The target is N-(5'-phosphoribosyl)anthranilate isomerase from Methanobacteriaceae, an enzyme of tryptophan biosynthesis.

Target sequence: MNEIKICGITNRKDLKLINNKVDYIGFINVKRSPRYLPLSKIIELVTDKEKAVLVLEPKNPEEVIEKVEKTSISNVQLHSFKPSQIKKLKVQLPENILLIKAVGIPEKLSPKKKKEIKSFAKVSDAILFDYELQGKTGGTGIQIPLDIACQAANIATRAKRDIKLFLAGGMNLQTLKKNYKLINSHFDVVDFNSSLEKSPGIKDPNKIKELLNYVNKVIK

The site is a lysine-rich patch of helices and adjoining loops, and facing it is a helical minibinder of 91 residues.

Starting design: MKKKLTKKQKEVLKKMTLDMFKEYLKGTDDDELIDAIIDAQDELPIDDQEYVEDVWEKIGDEFDKYKDKIKSIDDLEEFFDELYERVKKEN

This is the structural model for those sequences.
């Protein structure tokens, strides 16, 4: 059974709906995001540092180290950096920090994209696949074609057998239900954000309840 | 901070770019070739890897603009130095 991540939590009311009920909780420290929180607000909200994921678009490794130290969050998700920068960062990060590299997946996997997936898999603890349109990732609500996402997952696993794989990119409950066996066989974690919202940064309690009811029935 | 490429770095980048474009024109996606390119890049000192990665990405982006006009390996080689010099000038 897949683990569940809910990303883009911005307030305590929404956090209380999912606390202790999901495996990863994403807090976004990327200023251009409508779900952005300053670091001080993330520190105030986080109750389980081992489940929290600090979502960053850093300019240099020192930024990541400072923010991980200040928050004591155990998982970091990076929307920037090249493979060599990940190598440099891994040397400096504490061993207990899970490093998740977000990789944009377009509708077709070129040789350049396949090289990118392999390169990041070799240097990261986990990869999160997000939809890429016109060179941009995240925030679109558009889904990766599932067969392409599975191909990307296979490339990553062949490059590093123990790589942890997150499926994102406009994921919603209907897609998970319809494709559960295929998703479960290729991915470790399913990541939800906008499909659970009333508006950017504000979760819908009914949509969260529906997801959690499904997860509880299927898993336990 | 931007750096100029050393002669060795230019040689590796040119080889990687030409090899990958040649495989694209053949329509072949050779995992062994991709792995060899990654291994060659990984042999560079870590700071040089970062710079070469950045230049490589920019060259790849420019290729997509012209790929329908390039019909042979000779055409590709003719465009390489022009594409490379243009990307280098912008860095």
């Amino acid at each position: 059974m897949n683990e569940i991540k809910i990303c883009g939590i911005t307030n305590r009311k929404d956090l209380k709906l999912i606390n202790n009920k999901v495996d990863y909780i994403g807090f976004i420290n990327v200023k251009r995001s409508p779900r952005y929180l300053p670091l001080s607000k993330i520190i105030e909200l986080v109750t389980d540092k081992e489940k929290a994921v600090l979502v960053l678009e850093p300019k240099n490794p020192e930024e990541v180290i400072e923010k991980v130290e200040k928050t004591s969050i155990s998982n970091v998700q990076l929307h920037s950096f090249k493979p060599s920068q990940i190598k440099k960062l891994k040397v400096q990060l504490p061993e207990n920090i899970l490093l998740i590299k977000a990789v944009g997946i377009p509708e077709k996997l070129s040789p350049k994209k396949k090289k990118e997936i392999k390169s990041f898999a070799k240097v990261s603890d986990a990869i999160l696949f997000d939809y890429e349109l016109q060179g941009k990732t995240g925030g679109t609500g558009i889904q990766i074609p599932l067969d392409i996402a599975c191909q990307a997952a296979n490339i990553a696993t062949r490059a590093k057998r123990d790589i942890k794989l997150f499926l994102a990119g406009g994921m919603n409950l209907q897609t998970l239900k319809k494709n559960y066996k295929l998703i479960n066989s290729h991915f470790d974690v399913v990541d939800f954000n906008s499909s659970l919202e009333k508006s950017p940064g504000i979760k819908d309690p009914n949509k969260i309840k529906e997801l959690l009811n499904y997860v509880n029935k299927v898993i336990k | 901070m931007k750096k100029k490429l050393t002669k060795k770095q230019k040689e590796v980048l040119k080889k990687m770019t030409l090899d990958m474009f040649k495989e694209y024109l053949k329509g072949t996606d050779d995992d062994e070739l991709i792995d060899a390119i990654i291994d060659a890049q990984d042999e560079l000192p870590i700071d040089d890897q970062e710079y070469v990665e950045d230049v490589w990405e920019k060259i790849g982006d420019e290729f997509d603009k012209y790929k329908d006009k390039i019909k042979s390996i000779d055409d590709l080689e003719e465009f390489f130095d022009e594409l490379y010099e243009r990307v280098k000038k912008e860095n």

Every structure and outcome here is a computed prediction, and none comes from an experiment. Each trial mutates the working design, meaning the best binder so far, and is compared with it. Residues belong to the binder unless marked as the target's.

How should p.Asp29Tyr with p.Gln49Ser rank against the starting design, where loop residue Asp29 forms a salt bridge with target Lys114 and Gln49 in helix 3 hydrogen-bonds to target Lys87? Far below it, in the prediction. The variant has no reliable placement on the target. Either polar contact might be the one it misses, since this trial cannot separate them.

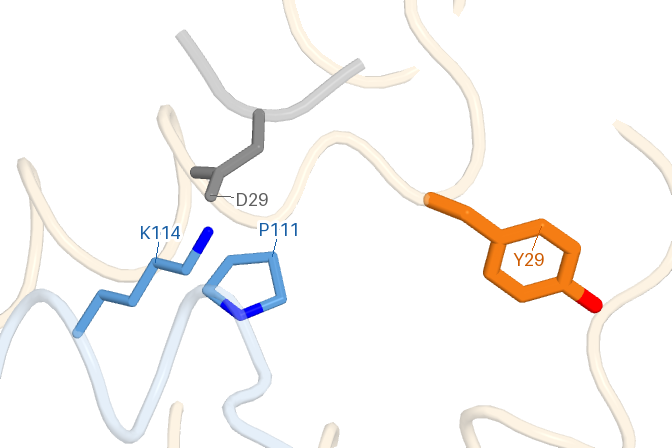
The p.Asp29Tyr mutation is shown with target Pro111 and Lys114, with the old side chain gray, the new one orange and target residues blue. Here and below, any dashes link polar atoms that lie close in one sampled model; some don't hold up in repeat predictions, and the text doesn't count them.

Do p.Gln41Asp and p.Ile46Gln leave predicted affinity intact, when Gln41 in helix 2 hydrogen-bonds to target Lys115 and Ile46 in helix 3 rests against target Ser84, Lys87 and Lys88? No, predicted affinity drops sharply, and no convincing complex emerges. Aspartate may be too short to reach its partner, or glutamine too polar to replace isoleucine against the lysines' hydrocarbon stems.

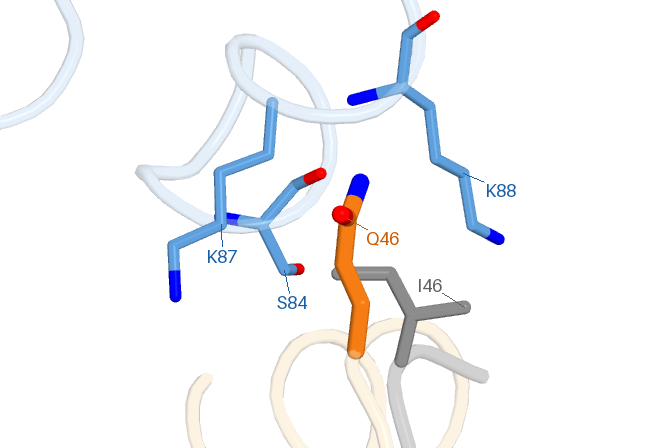
The p.Ile46Gln mutation is shown with target Ser84, Lys87 and Lys88.

Does the modelled binder become less sticky with p.Asp35Tyr, at a helix 2 position that forms a salt bridge with target Lys118? Yes, it is predicted to be less sticky, and its position becomes uncertain. Tyrosine is bulky and neutral, so losing the charge pairing is a plausible cause.

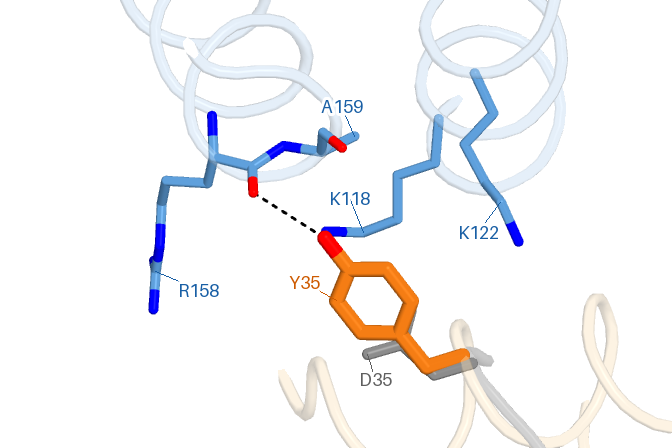
The p.Asp35Tyr mutation is shown with target Lys118, Lys122 and Arg158.

Could p.Met20Leu, in helix 1 where methionine leans on target Lys112, weaken the modelled interaction? Unlikely; it is predicted to strengthen it, and the variant becomes the working design. Leu20 only grazes target Lys112, but Trp56 now settles against that lysine. The more compact leucine may let its neighbors fit better.

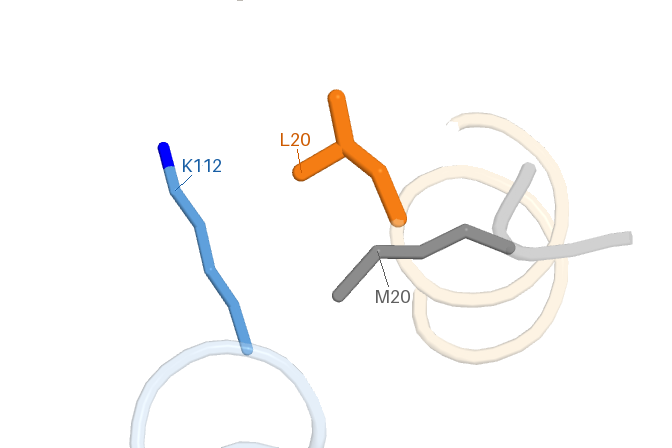
The p.Met20Leu mutation is shown with target Lys112.

Glu53 in helix 3 lies against target Lys82 and hydrogen-bonds to the backbone and side chain of target Ser84, so would p.Glu53Trp, if built, beat the working design? Probably not; it is predicted to fall far short, with no dependable binding arrangement. Tryptophan cannot accept hydrogen bonds as a carboxylate does, and its large ring may crowd the spot.

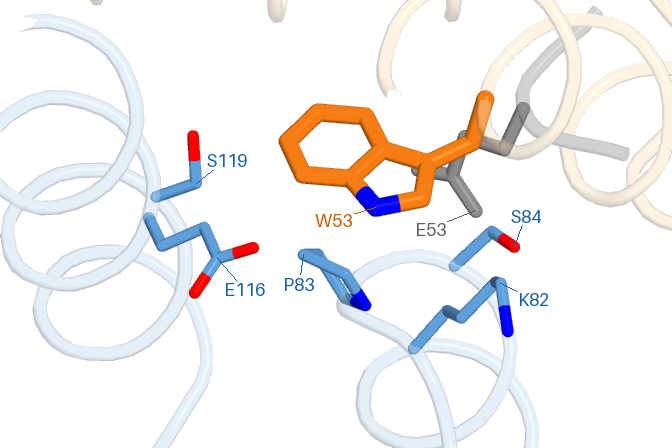
The p.Glu53Trp mutation is shown with target Lys82, Pro83 and Ser84.

Where should p.Glu50Met rank, given that Glu50 in helix 3 touches target Gln85 and forms a salt bridge with target Lys88? Below the working design, as computed. Met50 still touches target Gln85, and its backbone hydrogen-bonds to target Ser84, but the salt bridge is gone. These neutral contacts apparently do not make up for it.

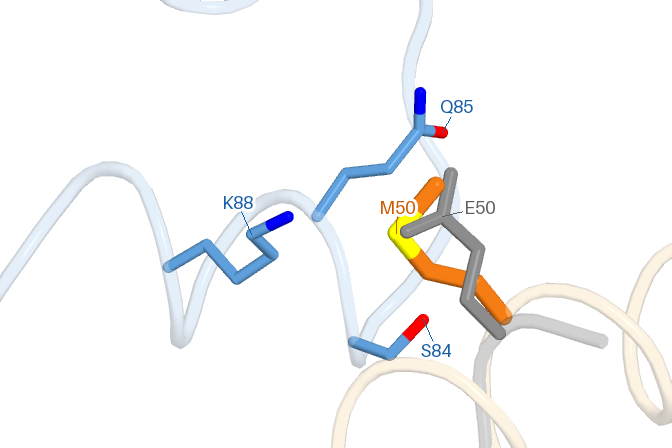
The p.Glu50Met mutation is shown with target Ser84, Gln85 and Lys88.

Does p.Glu82Lys, at a helix 4 position with no lasting target contact, leave predicted affinity intact? Yes, predicted affinity is about the same, and the mutation is not kept. The new lysine also stays off the target, which may be why the charge reversal is tolerated. Elsewhere Ile38 gains contact with target Lys122, while Glu50, Trp56 and Glu57 lose contacts with target Gln85, Lys112 and Lys82, respectively.

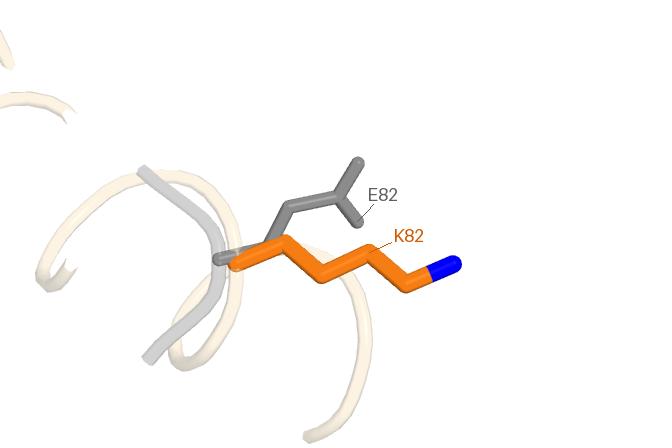
The p.Glu82Lys mutation is shown with no target residue near enough to draw.

Is the modelled binder less sticky with p.Ile46Lys and p.Glu50Met, which replace the isoleucine lying on target Ser84, Lys87 and Lys88 and the glutamate paired with target Lys88? Yes, it is predicted to be far less sticky, and it cannot be placed with confidence. Because p.Glu50Met alone costs less, Lys46 probably adds to the damage by bringing positive charge up against the target's lysines.

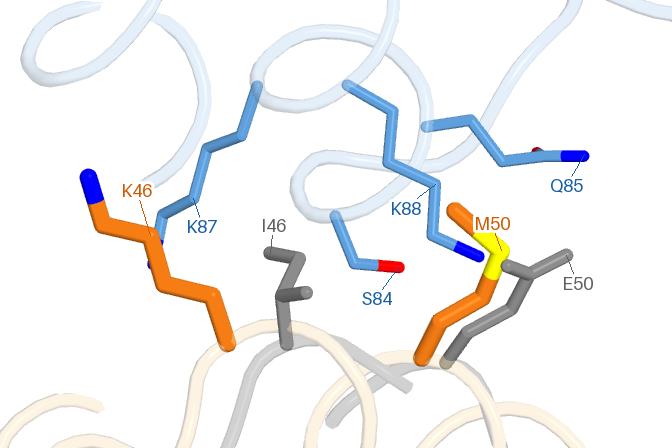
The p.Ile46Lys and p.Glu50Met mutations are shown with target Ser84, Gln85, Lys87 and Lys88.

Could p.Ile38Glu weaken the modelled interaction, given that Ile38 in helix 2 nestles against target Lys115 and Lys118? Yes, it is expected to weaken it greatly, leaving no trustworthy picture of the complex. An acid beside lysines looks attractive, but this position probably needs a nonpolar surface against their carbon chains.

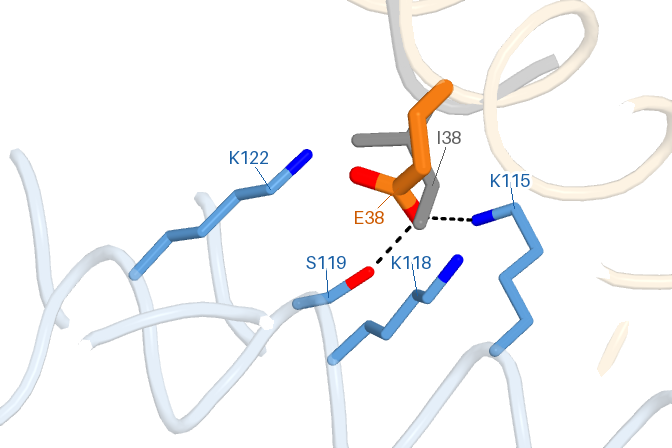
The p.Ile38Glu mutation is shown with target Lys115, Lys118, Ser119 and Lys122.

Assuming p.Gln41Glu were built, changing the helix 2 amide that hydrogen-bonds to target Lys115, would it beat the working design? Most likely yes, by the prediction, and it is carried forward. Glu41 forms a salt bridge with that lysine, while Ile38 picks up target Lys122 and Glu50 leaves target Gln85. Glutamate adds charge while preserving glutamine's reach, which probably explains the gain. The earlier aspartate is shorter, though its effect is entangled with that of p.Ile46Gln.

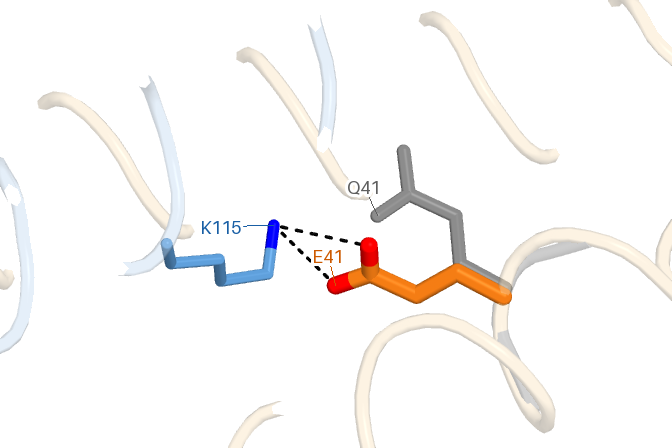
The p.Gln41Glu mutation is shown with target Lys115.

How should p.Asp48Val in helix 3 with p.Val87Ile in helix 4 rank, when neither original residue keeps contact with the target? Above the working design in predicted binding, so both are kept. Neither new residue engages the target. Glu57 switches its salt bridge from target Lys82 to target Lys112 and nears the like-charged target Glu116, while Asp47 and Asp61 lose their bridges to target Lys88 and Lys112, respectively. These shifts do not readily explain the gain.

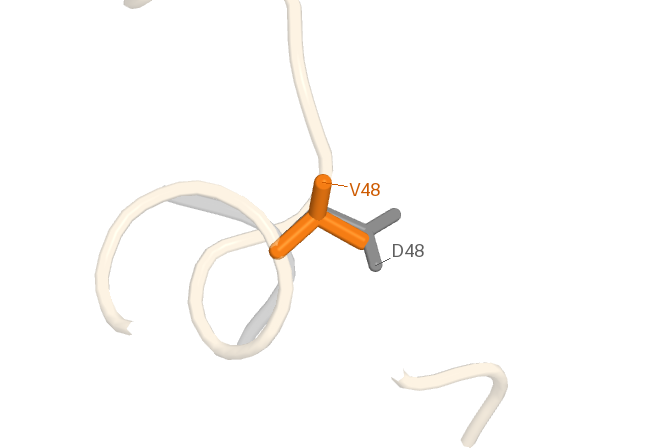
The p.Asp48Val mutation is shown with no target residue near enough to draw.

Does predicted affinity hold with p.Tyr24Asn and p.Ile46Glu, where Tyr24 in helix 1 covers target Ser110 and Pro111, and Ile46 meets target Ser84, Lys87 and Lys88? No, predicted affinity drops. Asn24 retains only target Pro111 and Glu46 only target Lys88, while Asp42 and Gln49 both let go of target Lys87. Reduced packing is a likely cause, though neither mutation can be singled out.

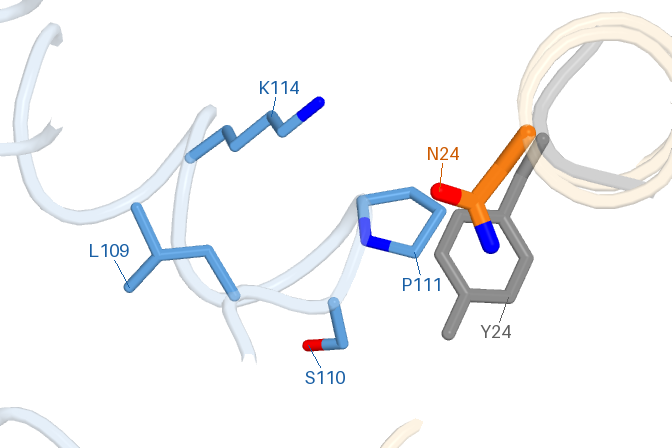
The p.Tyr24Asn mutation is shown with target Leu109, Ser110, Pro111 and Lys114.

With p.Lys10Leu in helix 1 and p.Thr28Ser in a loop, both at positions lacking stable target contact, does the modelled binder become less sticky? No, it is predicted to become stickier, and both join the working design. The new residues also stay clear of the target, so contacts offer no explanation. Leucine might steady its helix, but that is conjecture.

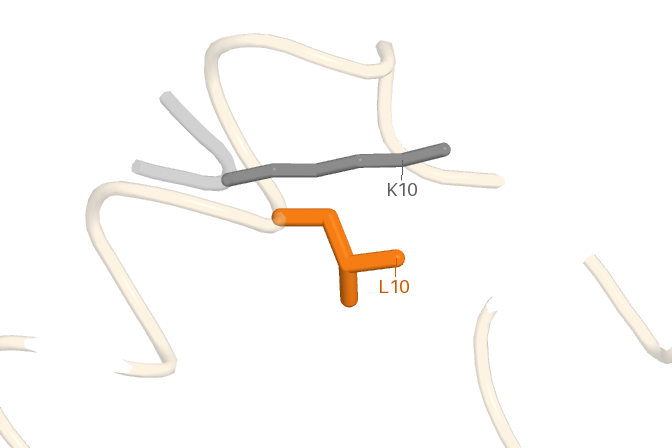
The p.Lys10Leu mutation is shown with no target residue near enough to draw.

Could p.Ile37Tyr with p.Asp54Gln weaken the modelled interaction, when Ile37 in helix 2 presses on target Lys115 and Asp54 in helix 3 forms a salt bridge with target Lys82? Yes, weaker binding is predicted. Tyr37 still meets target Lys115, but Gln54 has no steady partner. Asp61 regains its bridge to target Lys112, and Asp31 loses a backbone hydrogen bond to target Lys118. The missing charge at position 54 is a plausible cause, although tyrosine's bulk may contribute.

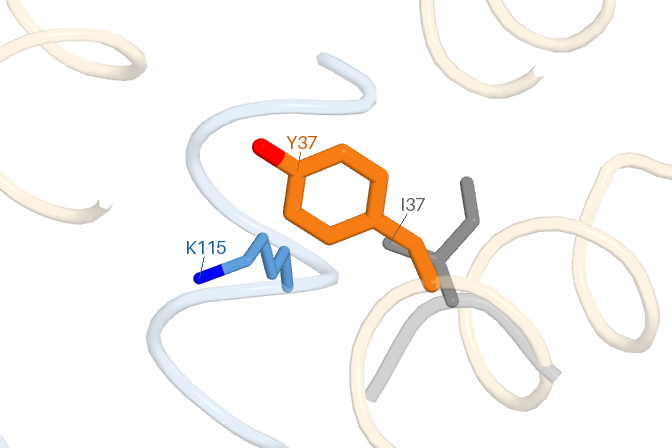
The p.Ile37Tyr mutation is shown with target Lys115.

If p.Asp30Tyr and p.Trp56Asp were built together, replacing a loop aspartate paired with target Lys114 and a helix 3 ring lying on target Lys112 and Lys115, would they beat the working design? Probably not; the variant is predicted to fall far short and finds no clear seat on the target. Losing the salt bridge, the broad aromatic surface or both could account for this.

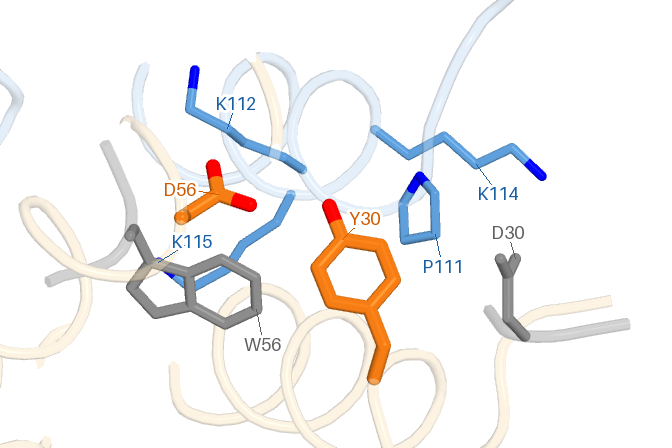
The p.Asp30Tyr and p.Trp56Asp mutations are shown with target Pro111, Lys112, Lys114 and Lys115.

Where should p.Glu50Asp with p.Asp54Tyr rank, given that the original helix 3 acids form salt bridges with target Lys88 and Lys82, respectively? Far below the working design, as computed. Asp50 keeps its bridge and adds a hydrogen bond to target Ser84, whereas Tyr54 makes no lasting contact. This again suggests that the acid at position 54 matters, although it is not tested alone.

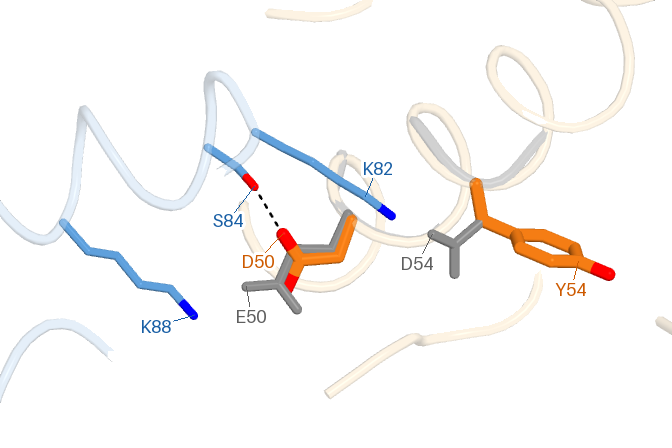
The p.Glu50Asp and p.Asp54Tyr mutations are shown with target Lys82, Ser84 and Lys88.

Do p.Ile46Val and p.Glu53Asp leave predicted affinity intact, when Ile46 sits against target Ser84, Lys87 and Lys88, and Glu53 touches target Lys82 and Ser84 while hydrogen-bonding to the serine? Yes, predicted affinity is about level, and the working design stays unchanged. Val46 touches only target Lys88 and Ile37 slips off target Lys115, but Asp53 preserves the hydrogen bonds and the contact with target Lys82. Shorter side chains seem tolerable here when they keep the same chemistry.

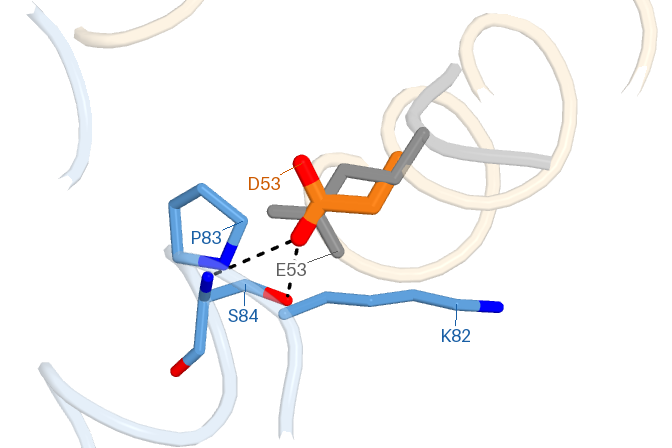
The p.Glu53Asp mutation is shown with target Lys82, Pro83 and Ser84.

Does p.Gln49Ser alone, at the helix 3 glutamine that hydrogen-bonds to target Lys87, make the modelled binder less sticky? Yes, it is predicted to be far less sticky, with no credible bound structure. Serine is probably too short to reach the lysine. This mutation could also account for the first trial's result, which leaves the effect of p.Asp29Tyr unknown.

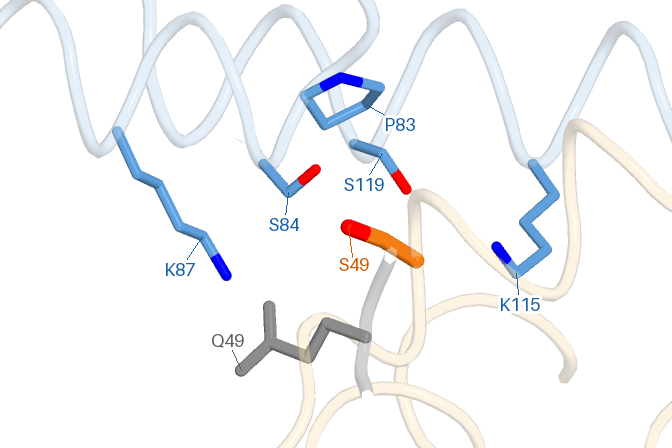
The p.Gln49Ser mutation is shown with target Pro83, Ser84 and Lys87.

The best design overall carries p.Lys10Leu, p.Met20Leu, p.Thr28Ser, p.Gln41Glu, p.Asp48Val and p.Val87Ile. It ranks far above the starting design in predicted binding, and its interface is modelled with confidence.

Final design: MKKKLTKKQLEVLKKMTLDLFKEYLKGSDDDELIDAIIDAEDELPIDVQEYVEDVWEKIGDEFDKYKDKIKSIDDLEEFFDELYERIKKEN

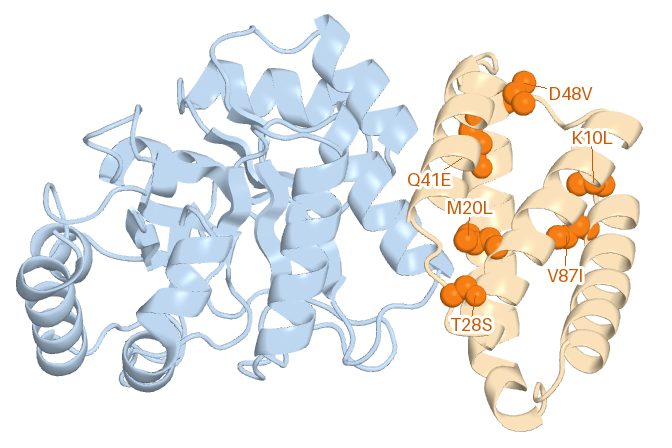
The whole final complex is shown with the target pale blue, the binder pale orange and the side chains that differ from the start as orange spheres.

What, then, does this target want from a binder? The predictions favor acids that meet the charged tips of its lysines, together with nonpolar side chains that lie along their stems. The clearest support for acids comes from Asp35, Glu41 and Glu50, which pair with target Lys118, Lys115 and Lys88, respectively. Paired mutations suggest the same for Asp54 at target Lys82 and, less firmly, Asp30 at target Lys114. The predictions also favor glutamine's reach at position 49, toward target Lys87, and a carboxylate of either length at position 53, toward target Ser84.

For packing, they favor isoleucine at position 38, isoleucine or valine at 46, and leucine over methionine at 20. Tyr24 on target Ser110 and Pro111, and Trp56 on target Lys112 and Lys115, look worth keeping, though neither is tested alone. Mutations away from the interface can help too, for reasons the contacts do not reveal.

The predictions disfavor trading interface acids for aromatic or other neutral residues, shortening Gln49 to serine, and placing a positive charge at position 46. They also caution against adding acids indiscriminately: even on a surface this positive, a nonpolar residue lying along a lysine is probably best left nonpolar.